Designing a nanobody against the tail fibers protein

Our target was the tail fibers protein: MKTRYIVKVVGEHSQVNTTDVTALAFEVVSGIVIFHNGDIKAPEFAVDSSLFISATKVTVVANSSK

Our starting nanobody, numbered sequentially along the chain like the target, was: EVQLVESGGGVVQPGGSLRLSCAASGFTSGILFMYWYRQAAGIERELIASIFIGDDISYVDSVKGRFTISRDNSENTMYLQMNSLRAEDTGLYYCATLARRGLYYGPVWGQGTLVTVSS

Co-folded model of the target and the binder:
């Protein structure tokens, strides 16, 4: 149901910062990348799209994609 | 750094009204969204109302027409006007937001205010 995303963003000094987000989906709204659990108007996590690099799904079983 | 404080909870008879307040303080980056959740005993928290970017407001069906969410931008305060209260509205009411924390916006929760609807 919910998916684990590996989220990469541009940090200070153009470094890539990585974090994990668990959500059903993500959308870009008004320059913001929003992660939510079925209601885009109740997001659980967000990042400015200008800093956003990628969101990569991790499979239900973390080792299965090796 | 962002803190949310709820107030306005109390005991009220069915059919009565309460107005909850959620005051935000200490923020440095701004607040994108504001929400009200409630939690009855033995049940997971339920999102009941939200204010989204551009003052887009949403309610869950069980409170539509009875509850009104609003915001006073000059006071950094959100309100929940609750009318026609029912016993099933009893619970702990939380406000929440997504606040900027460095590179991301993440959730900030208040401690909650108790609403009891009983005769």
């Amino acid at each position: 149901m919910k998916t684990r995303y590996i989220v990469k963003v541009v940090g200070e000094h153009s470094q890539v910062n990585t974090t994990d987000v668990t959500a059903l989906a993500f959308e870009v709204v008004s320059g913001i990348v929003i992660f939510h659990n079925g209601d885009i108007k109740a997001p659980e996590f967000a990042v400015d799209s200008s800093l956003f690099i990628s969101a990569t799904k991790v499979t239900v079983v973390a080792n299965s994609s090796k | 750094e962002v803190q949310l404080v709820e107030s306005g909870g109390g005991v009220v008879q069915p059919g009565g009204s309460l107005r909850l307040s959620c005051a935000a303080s200490g923020f440095t980056s701004g607040i994108l969204f504001m929400y009200w959740y409630r939690q009855a005993a033995g049940i997971e928290r339920e999102l009941i109302a939200s204010i989204f970017i551009g003052d887009d407001i949403s309610y869950v069906d069980s409170v539509k027409g009875r509850f009104t969410i609003s915001r006073d931008n000059s006071e950094n305060t959100m309100y929940l006007q609750m009318n026609s209260l029912r016993a099933e509205d009893t619970g702990l009411y939380y406000c929440a937001t997504l606040a900027r924390r460095g590179l991301y916006y993440g959730p900030v929760w208040g401690q909650g205010t108790l609403v009891t609807v009983s005769s």

Every structure and outcome here reflects a prediction model's view of the interface, with nothing measured in a lab.

We begin with F33R and S58D, a candidate that ranked lower than the starting design. In the nanobody's CDR1, F33 had rested against the target's I34 and P43, while S58 in CDR2 had only grazed target K41. A charge may have suited that nonpolar patch poorly, but the candidate could not be placed reliably, and neither mutation can be singled out.

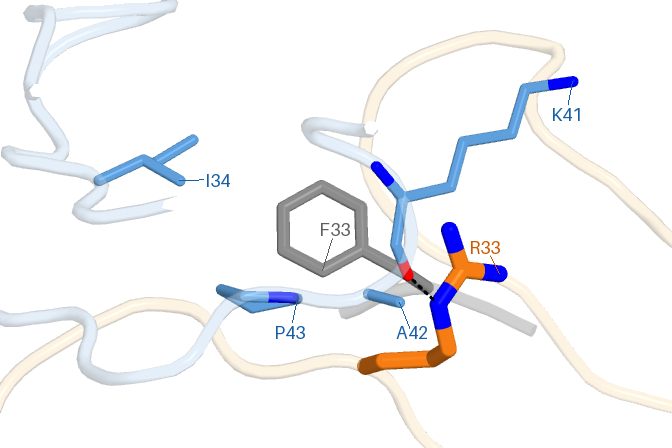
F33R is shown near target I34, K41, A42 and P43, with the old side chain gray, the new one orange and target residues blue. These views use one predicted model apiece and draw its polar contacts as dashes; the text follows the consensus of the predictions, so the two can differ.

The next candidate paired I53L in CDR2 with P107R in CDR3, and it was predicted to bind better. Proline had hardly reached the target's E44. Arginine formed a salt bridge with it and hydrogen bonded to the target backbone at A42 and P43. Meanwhile, isoleucine's packing against target S30 gave way to leucine's light contact with V29, S30 and I32. The new polar bonds seem the likelier explanation, although the mutations were not separated. Both were carried forward in the incumbent, our best design so far.

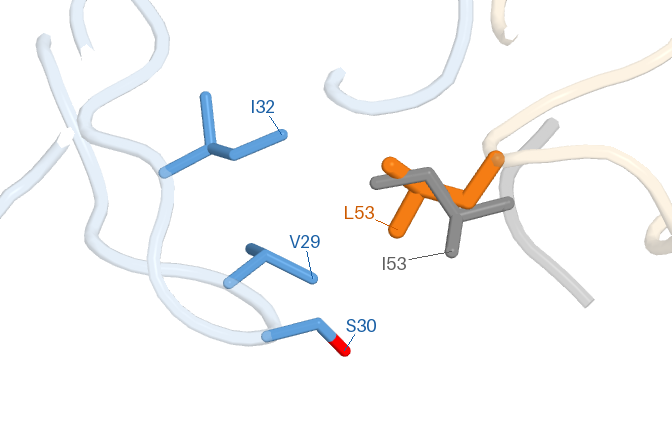
I53L is shown beside target V29, S30 and I32.

Then came D56Q in CDR2, a predicted loss. Aspartate had packed against the target's K41 and formed a salt bridge with it, whereas neutral glutamine only brushed the lysine. With just one mutation involved, we can reasonably infer that this charge pair was useful.

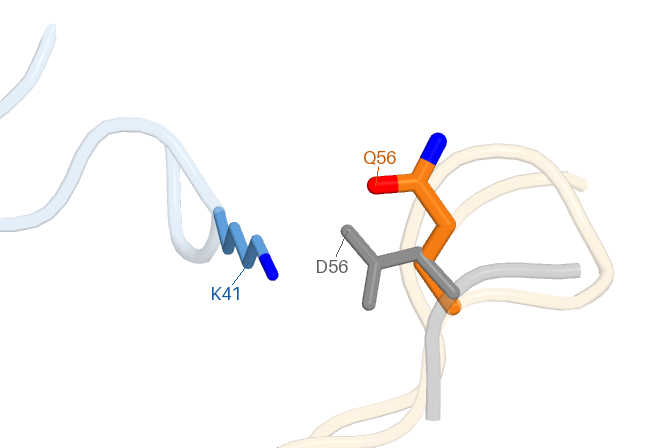
D56Q is shown with target K41.

Combining D56W with L103Y ranked far lower. Tryptophan removed the charge facing target K41, and tyrosine put a larger ring where the CDR3 leucine had fitted against target V9, G11 and N17. Either could have hurt, and no dependable binding geometry emerged to tell us more.

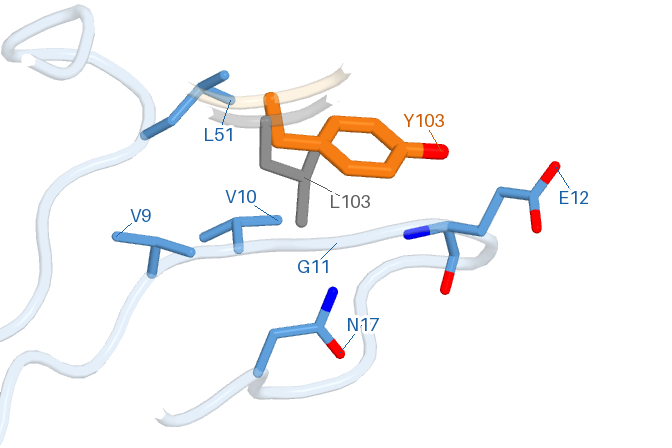
L103Y appears among target V9, V10, G11, E12, N17 and L51.

With L53Q and R107S, the nanobody was predicted to bind worse. Glutamine lost leucine's light touch on the target. Serine made a hydrogen bond to the backbone of target E44, but gave up arginine's salt bridge and its bonds to A42 and P43. The nanobody's F52 also came away from target I34, K41 and P43. A short, neutral side chain plausibly could not do arginine's job, though L53Q may have contributed.

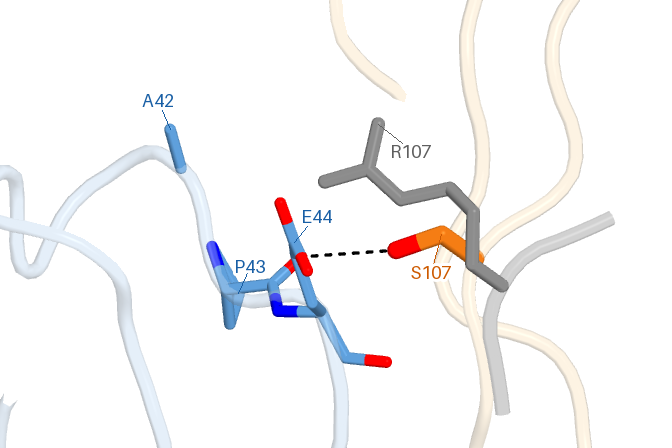
R107S is drawn with target A42, P43 and E44.

F33K together with L98Y brought a large predicted loss. Both original residues had leaned on the target's P43, and L98, in CDR3, had also reached E44 and F45. Adding a charge and a bulkier ring around one proline may have spoiled the fit, but the candidate's placement was too uncertain to show this.

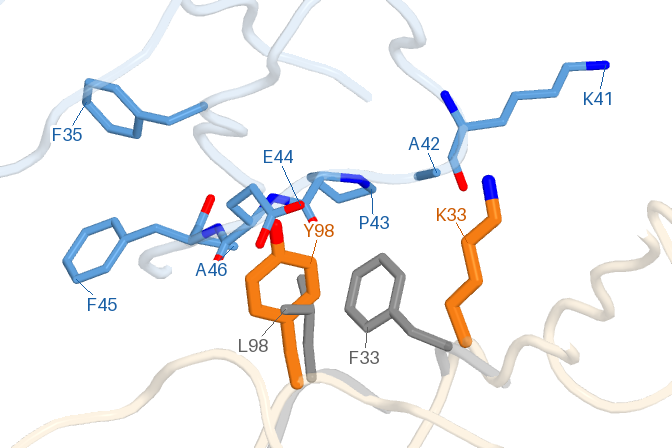
L98Y and F33K are laid onto the earlier design's pose, with target F35, K41, A42, P43, E44, F45 and A46.

A candidate with two CDR3 mutations, L98V and G106H, ranked far below the incumbent. Valine shortened the side chain that had met target P43, E44 and F45, while histidine replaced a glycine that had scarcely touched E44. The model found no convincing arrangement, so lost packing remains only one possible cause.

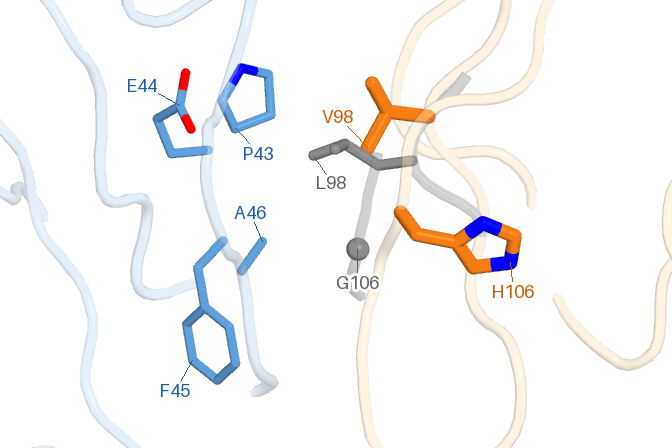
L98V and G106H appear beside target P43, E44, F45 and A46.

G106R alone gave a predicted gain. Where glycine had offered only a glancing contact with target E44, arginine hydrogen bonded to target T19 and lay against F45. Arginine has a long hydrocarbon stem and a polar tip, which probably suited a surface with an aromatic ring close to a hydroxyl. G106R joined the incumbent.

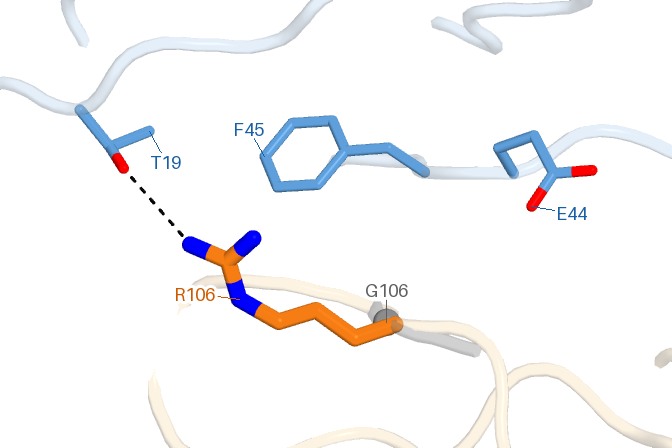
G106R is shown with target T19, E44 and F45.

Next we have F33Y with G54L, which ranked higher. Phenylalanine's packing against target P43 gave way to faint tyrosine contacts with I32 and A46, and position 54 in CDR2 had no lasting contact before or after. Elsewhere, the nanobody's framework L47 gained target D39 and A42, and its L53 traded target V29 for I32. Its Y35 lost a hydrogen bond to the backbone of target K41, and its L103 lost target V9. This mixed picture does not clearly explain the gain. Both mutations were kept.

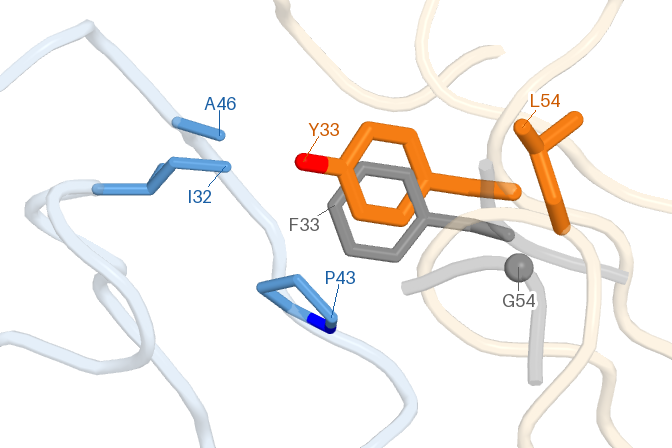
F33Y and G54L are drawn with target I32, P43 and A46.

On that incumbent, Y35I with R107Y was predicted to bind far worse. Y35 in CDR1 had covered target A42 and P43, but isoleucine held no stable contact. Tyrosine at 107 bonded to the backbone of target P43, in place of arginine's salt bridge, packing and backbone bond with E44. The whole nanobody shifted, and its L47 and F52 lost contacts too, suggesting that the two original side chains had helped set its orientation.

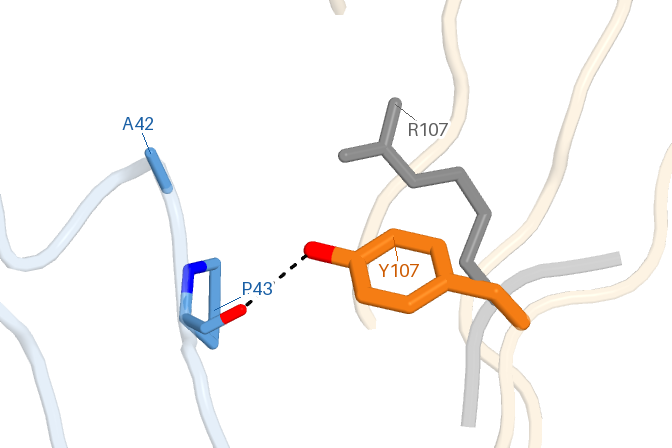
R107Y is shown near target A42 and P43, with the old binder laid onto the new pose.

The single CDR3 mutation Y104I produced a large predicted loss. Tyrosine had nestled against the target's T19, F45 and V47, and with isoleucine no trustworthy complex was obtained. A smaller, branched side chain presumably could not cover this largely nonpolar strand surface as a flat ring did.

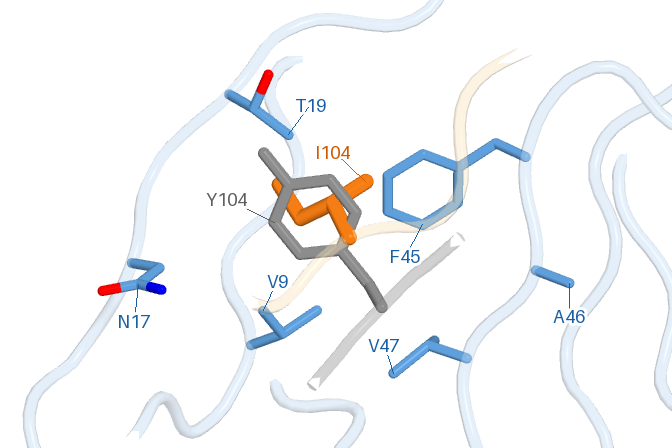
Y104I is laid onto the earlier design's pose, with target V9, N17, T19, F45, A46 and V47.

Now consider F52Y with L98F, which ranked far lower. Phenylalanine at 98 kept leucine's contact with target P43 and added F45 and A46. However, F52 in CDR2 had spanned target V29, K41 and P43, and tyrosine merely skimmed S30. The nanobody's L47 and L53 also lost their packing. The added hydroxyl or the extra bulk at 98 may have displaced that side of the interface, so more contact at one position was no guarantee of a better design.

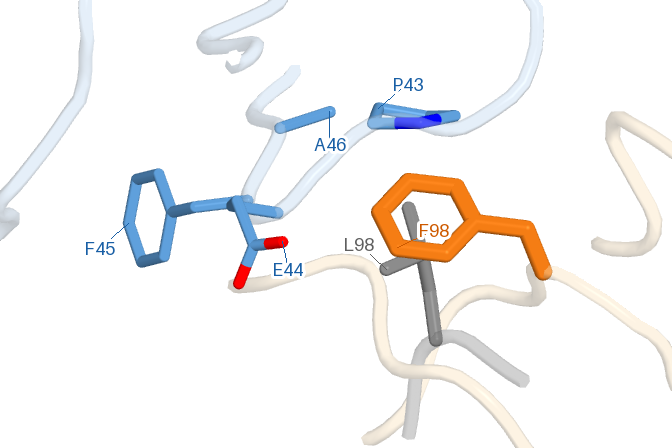
L98F appears with target P43, E44, F45 and A46.

R106H was predicted to bind much worse. In the incumbent, arginine had hydrogen bonded to target T19 and the backbone of D20. Histidine sat against target F45 and made neither bond, and the nanobody's F52 slipped off K41 and P43. This suggests that arginine's reach to polar partners mattered more than packing on the nearby ring.

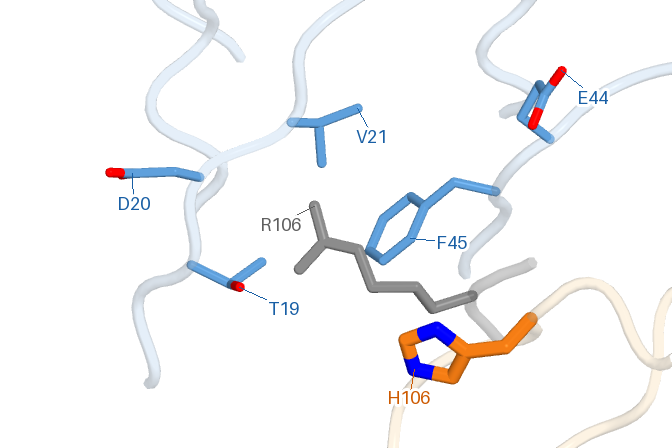
R106H is drawn among target T19, D20, V21, E44 and F45.

Pairing Y35R with Y104L led to a large predicted loss. One tyrosine had lain on target A42 and P43, the other on T19, F45 and V47, and their replacements could not be positioned with confidence. The result agreed with a need for a ring at 104, although the new charge at 35 could also have been responsible.

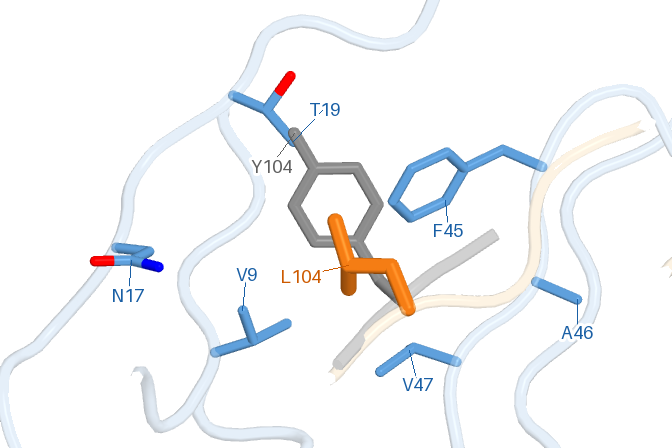
Y104L is shown beside target V9, N17, T19, F45, A46 and V47.

The candidate carrying L103K and R107N ranked far beneath the incumbent. Lysine retained leucine's contacts with target G11 and L51 but lost E12. Asparagine preserved the packing and backbone bond with target E44 but lacked the salt bridge. The nanobody's F52 and L53 also lost target V29 and I32, respectively. Breaking a charge pair and putting a charge beside a target leucine were both plausible costs.

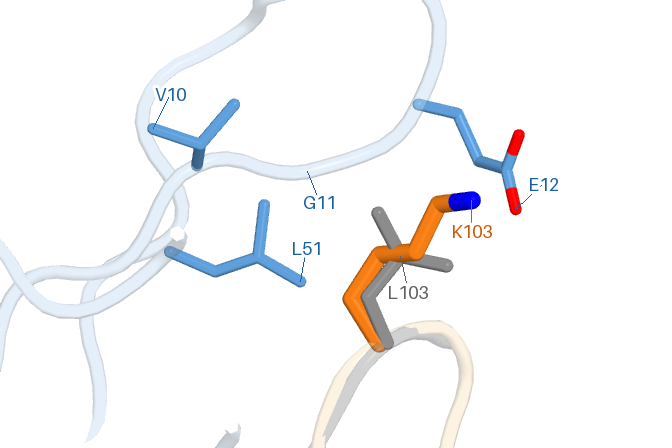
L103K appears with target V10, G11, E12 and L51.

Y35N with L98P was a predicted loss. Asparagine kept tyrosine's contact with target A42, lost P43 and gained a hydrogen bond to the backbone of K41. Proline still met target P43, as leucine had. The nanobody's F52, however, lost its packing on target V29, K41 and P43, and the new bond apparently did not make up for the missing aromatic contacts.

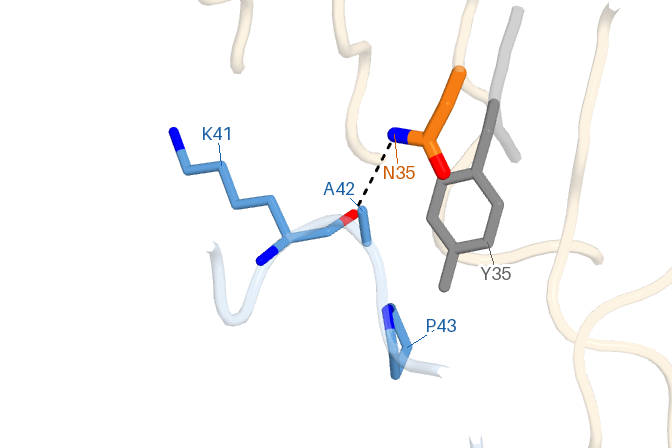
Y35N is drawn near target K41, A42 and P43.

With F52Q alone, the design ranked lower. Glutamine stayed against target K41 and hydrogen bonded to its backbone, but gave up the ring's contacts with V29 and P43. The nanobody's L47 and L53 lost their packing as well. This patch seemed to prefer a broad nonpolar side chain to an extra hydrogen bond.

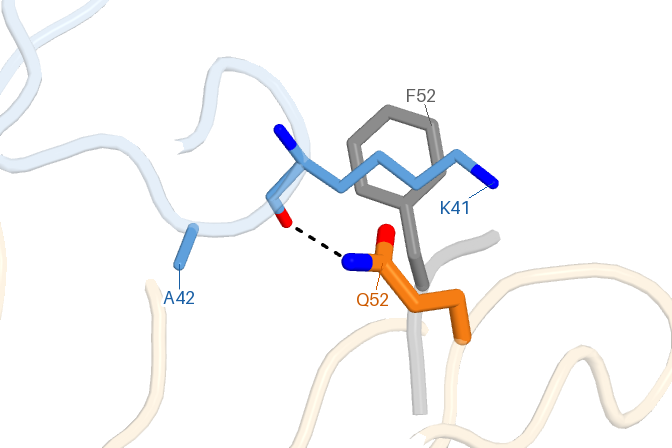
F52Q is shown with target K41 and A42, with the old binder laid onto the new pose.

Y104F was predicted to bind worse. Phenylalanine kept tyrosine's contacts with target T19, F45 and V47 and even added V9, so the local contacts do not explain the result. Farther away, the nanobody's F52 and L53 lost contacts while its Y33, Y35 and L98 gained some. The loss was milder than with isoleucine, consistent with the ring doing much of the work.

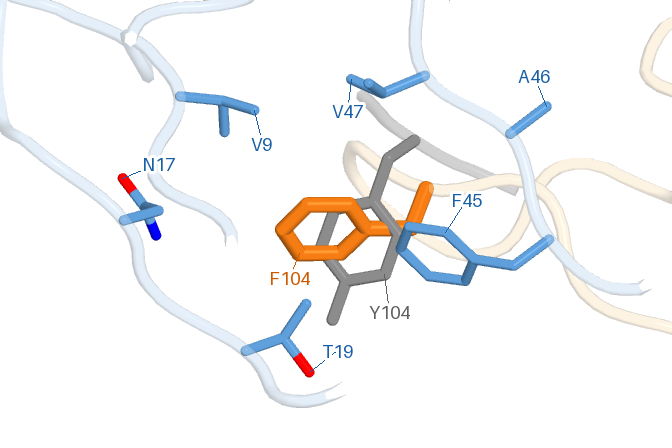
Y104F appears among target V9, N17, T19, F45, A46 and V47.

D56E combined with Y104F ranked far lower. Phenylalanine made the same contacts as in the previous candidate, but glutamate lost aspartate's packing and salt bridge with target K41 and found no stable partner. Since Y104F alone had cost less, D56E probably deepened the loss. Keeping the negative charge was apparently not enough when the side chain grew by one carbon.

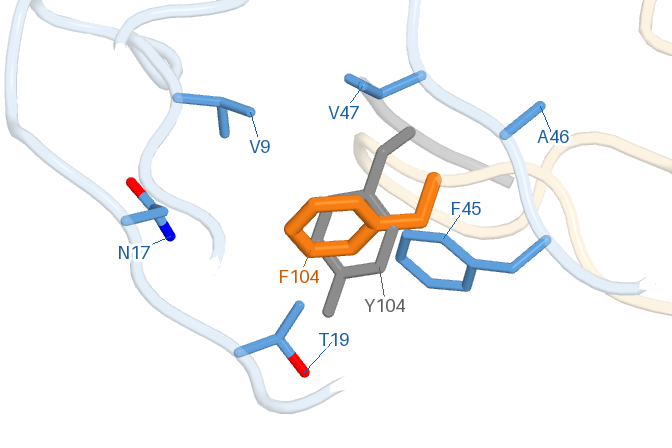
Y104F, here paired with D56E, is shown with target V9, N17, T19, F45, A46 and V47.

The best design overall therefore carried F33Y, I53L, G54L, G106R and P107R. It ranked far higher than the start, and its predicted interface was moderately confident.

Its sequence was: EVQLVESGGGVVQPGGSLRLSCAASGFTSGILYMYWYRQAAGIERELIASIFLLDDISYVDSVKGRFTISRDNSENTMYLQMNSLRAEDTGLYYCATLARRGLYYRRVWGQGTLVTVSS

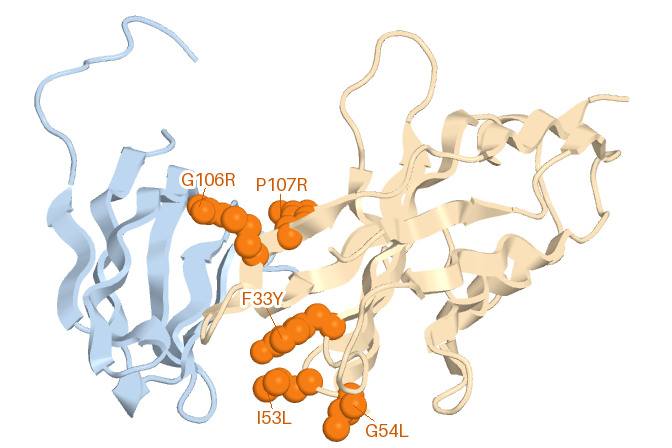
The whole final complex is shown with the target pale blue, the nanobody pale orange and the side chains that differ from the start as orange spheres.

So what did this target want from a binder? In CDR3, the predictions favored arginine at 106, reaching target T19 and the D20 backbone, and arginine at 107, pairing with target E44. They favored a ring at 104, preferably tyrosine, over target T19, F45 and V47, beside a backbone bond from the nanobody's Y105 to target A46. In CDR2, they favored phenylalanine at 52 across target V29, K41 and P43, and the short, acidic aspartate at 56 against K41. The nanobody's Y35, L47, L53, L98 and L103 supplied further packing, though none was tested alone.

The predictions argued against shortening either arginine, replacing the ring at 104 with an aliphatic chain, making 52 more polar, and neutralizing or lengthening 56. Candidates that put a positive charge at 33, 35 or 103, or replaced L98, also ranked lower, always alongside a second mutation. Above all, the predictions favored long polar contacts from CDR3 that left the packing around target K41, A42 and P43 largely in place.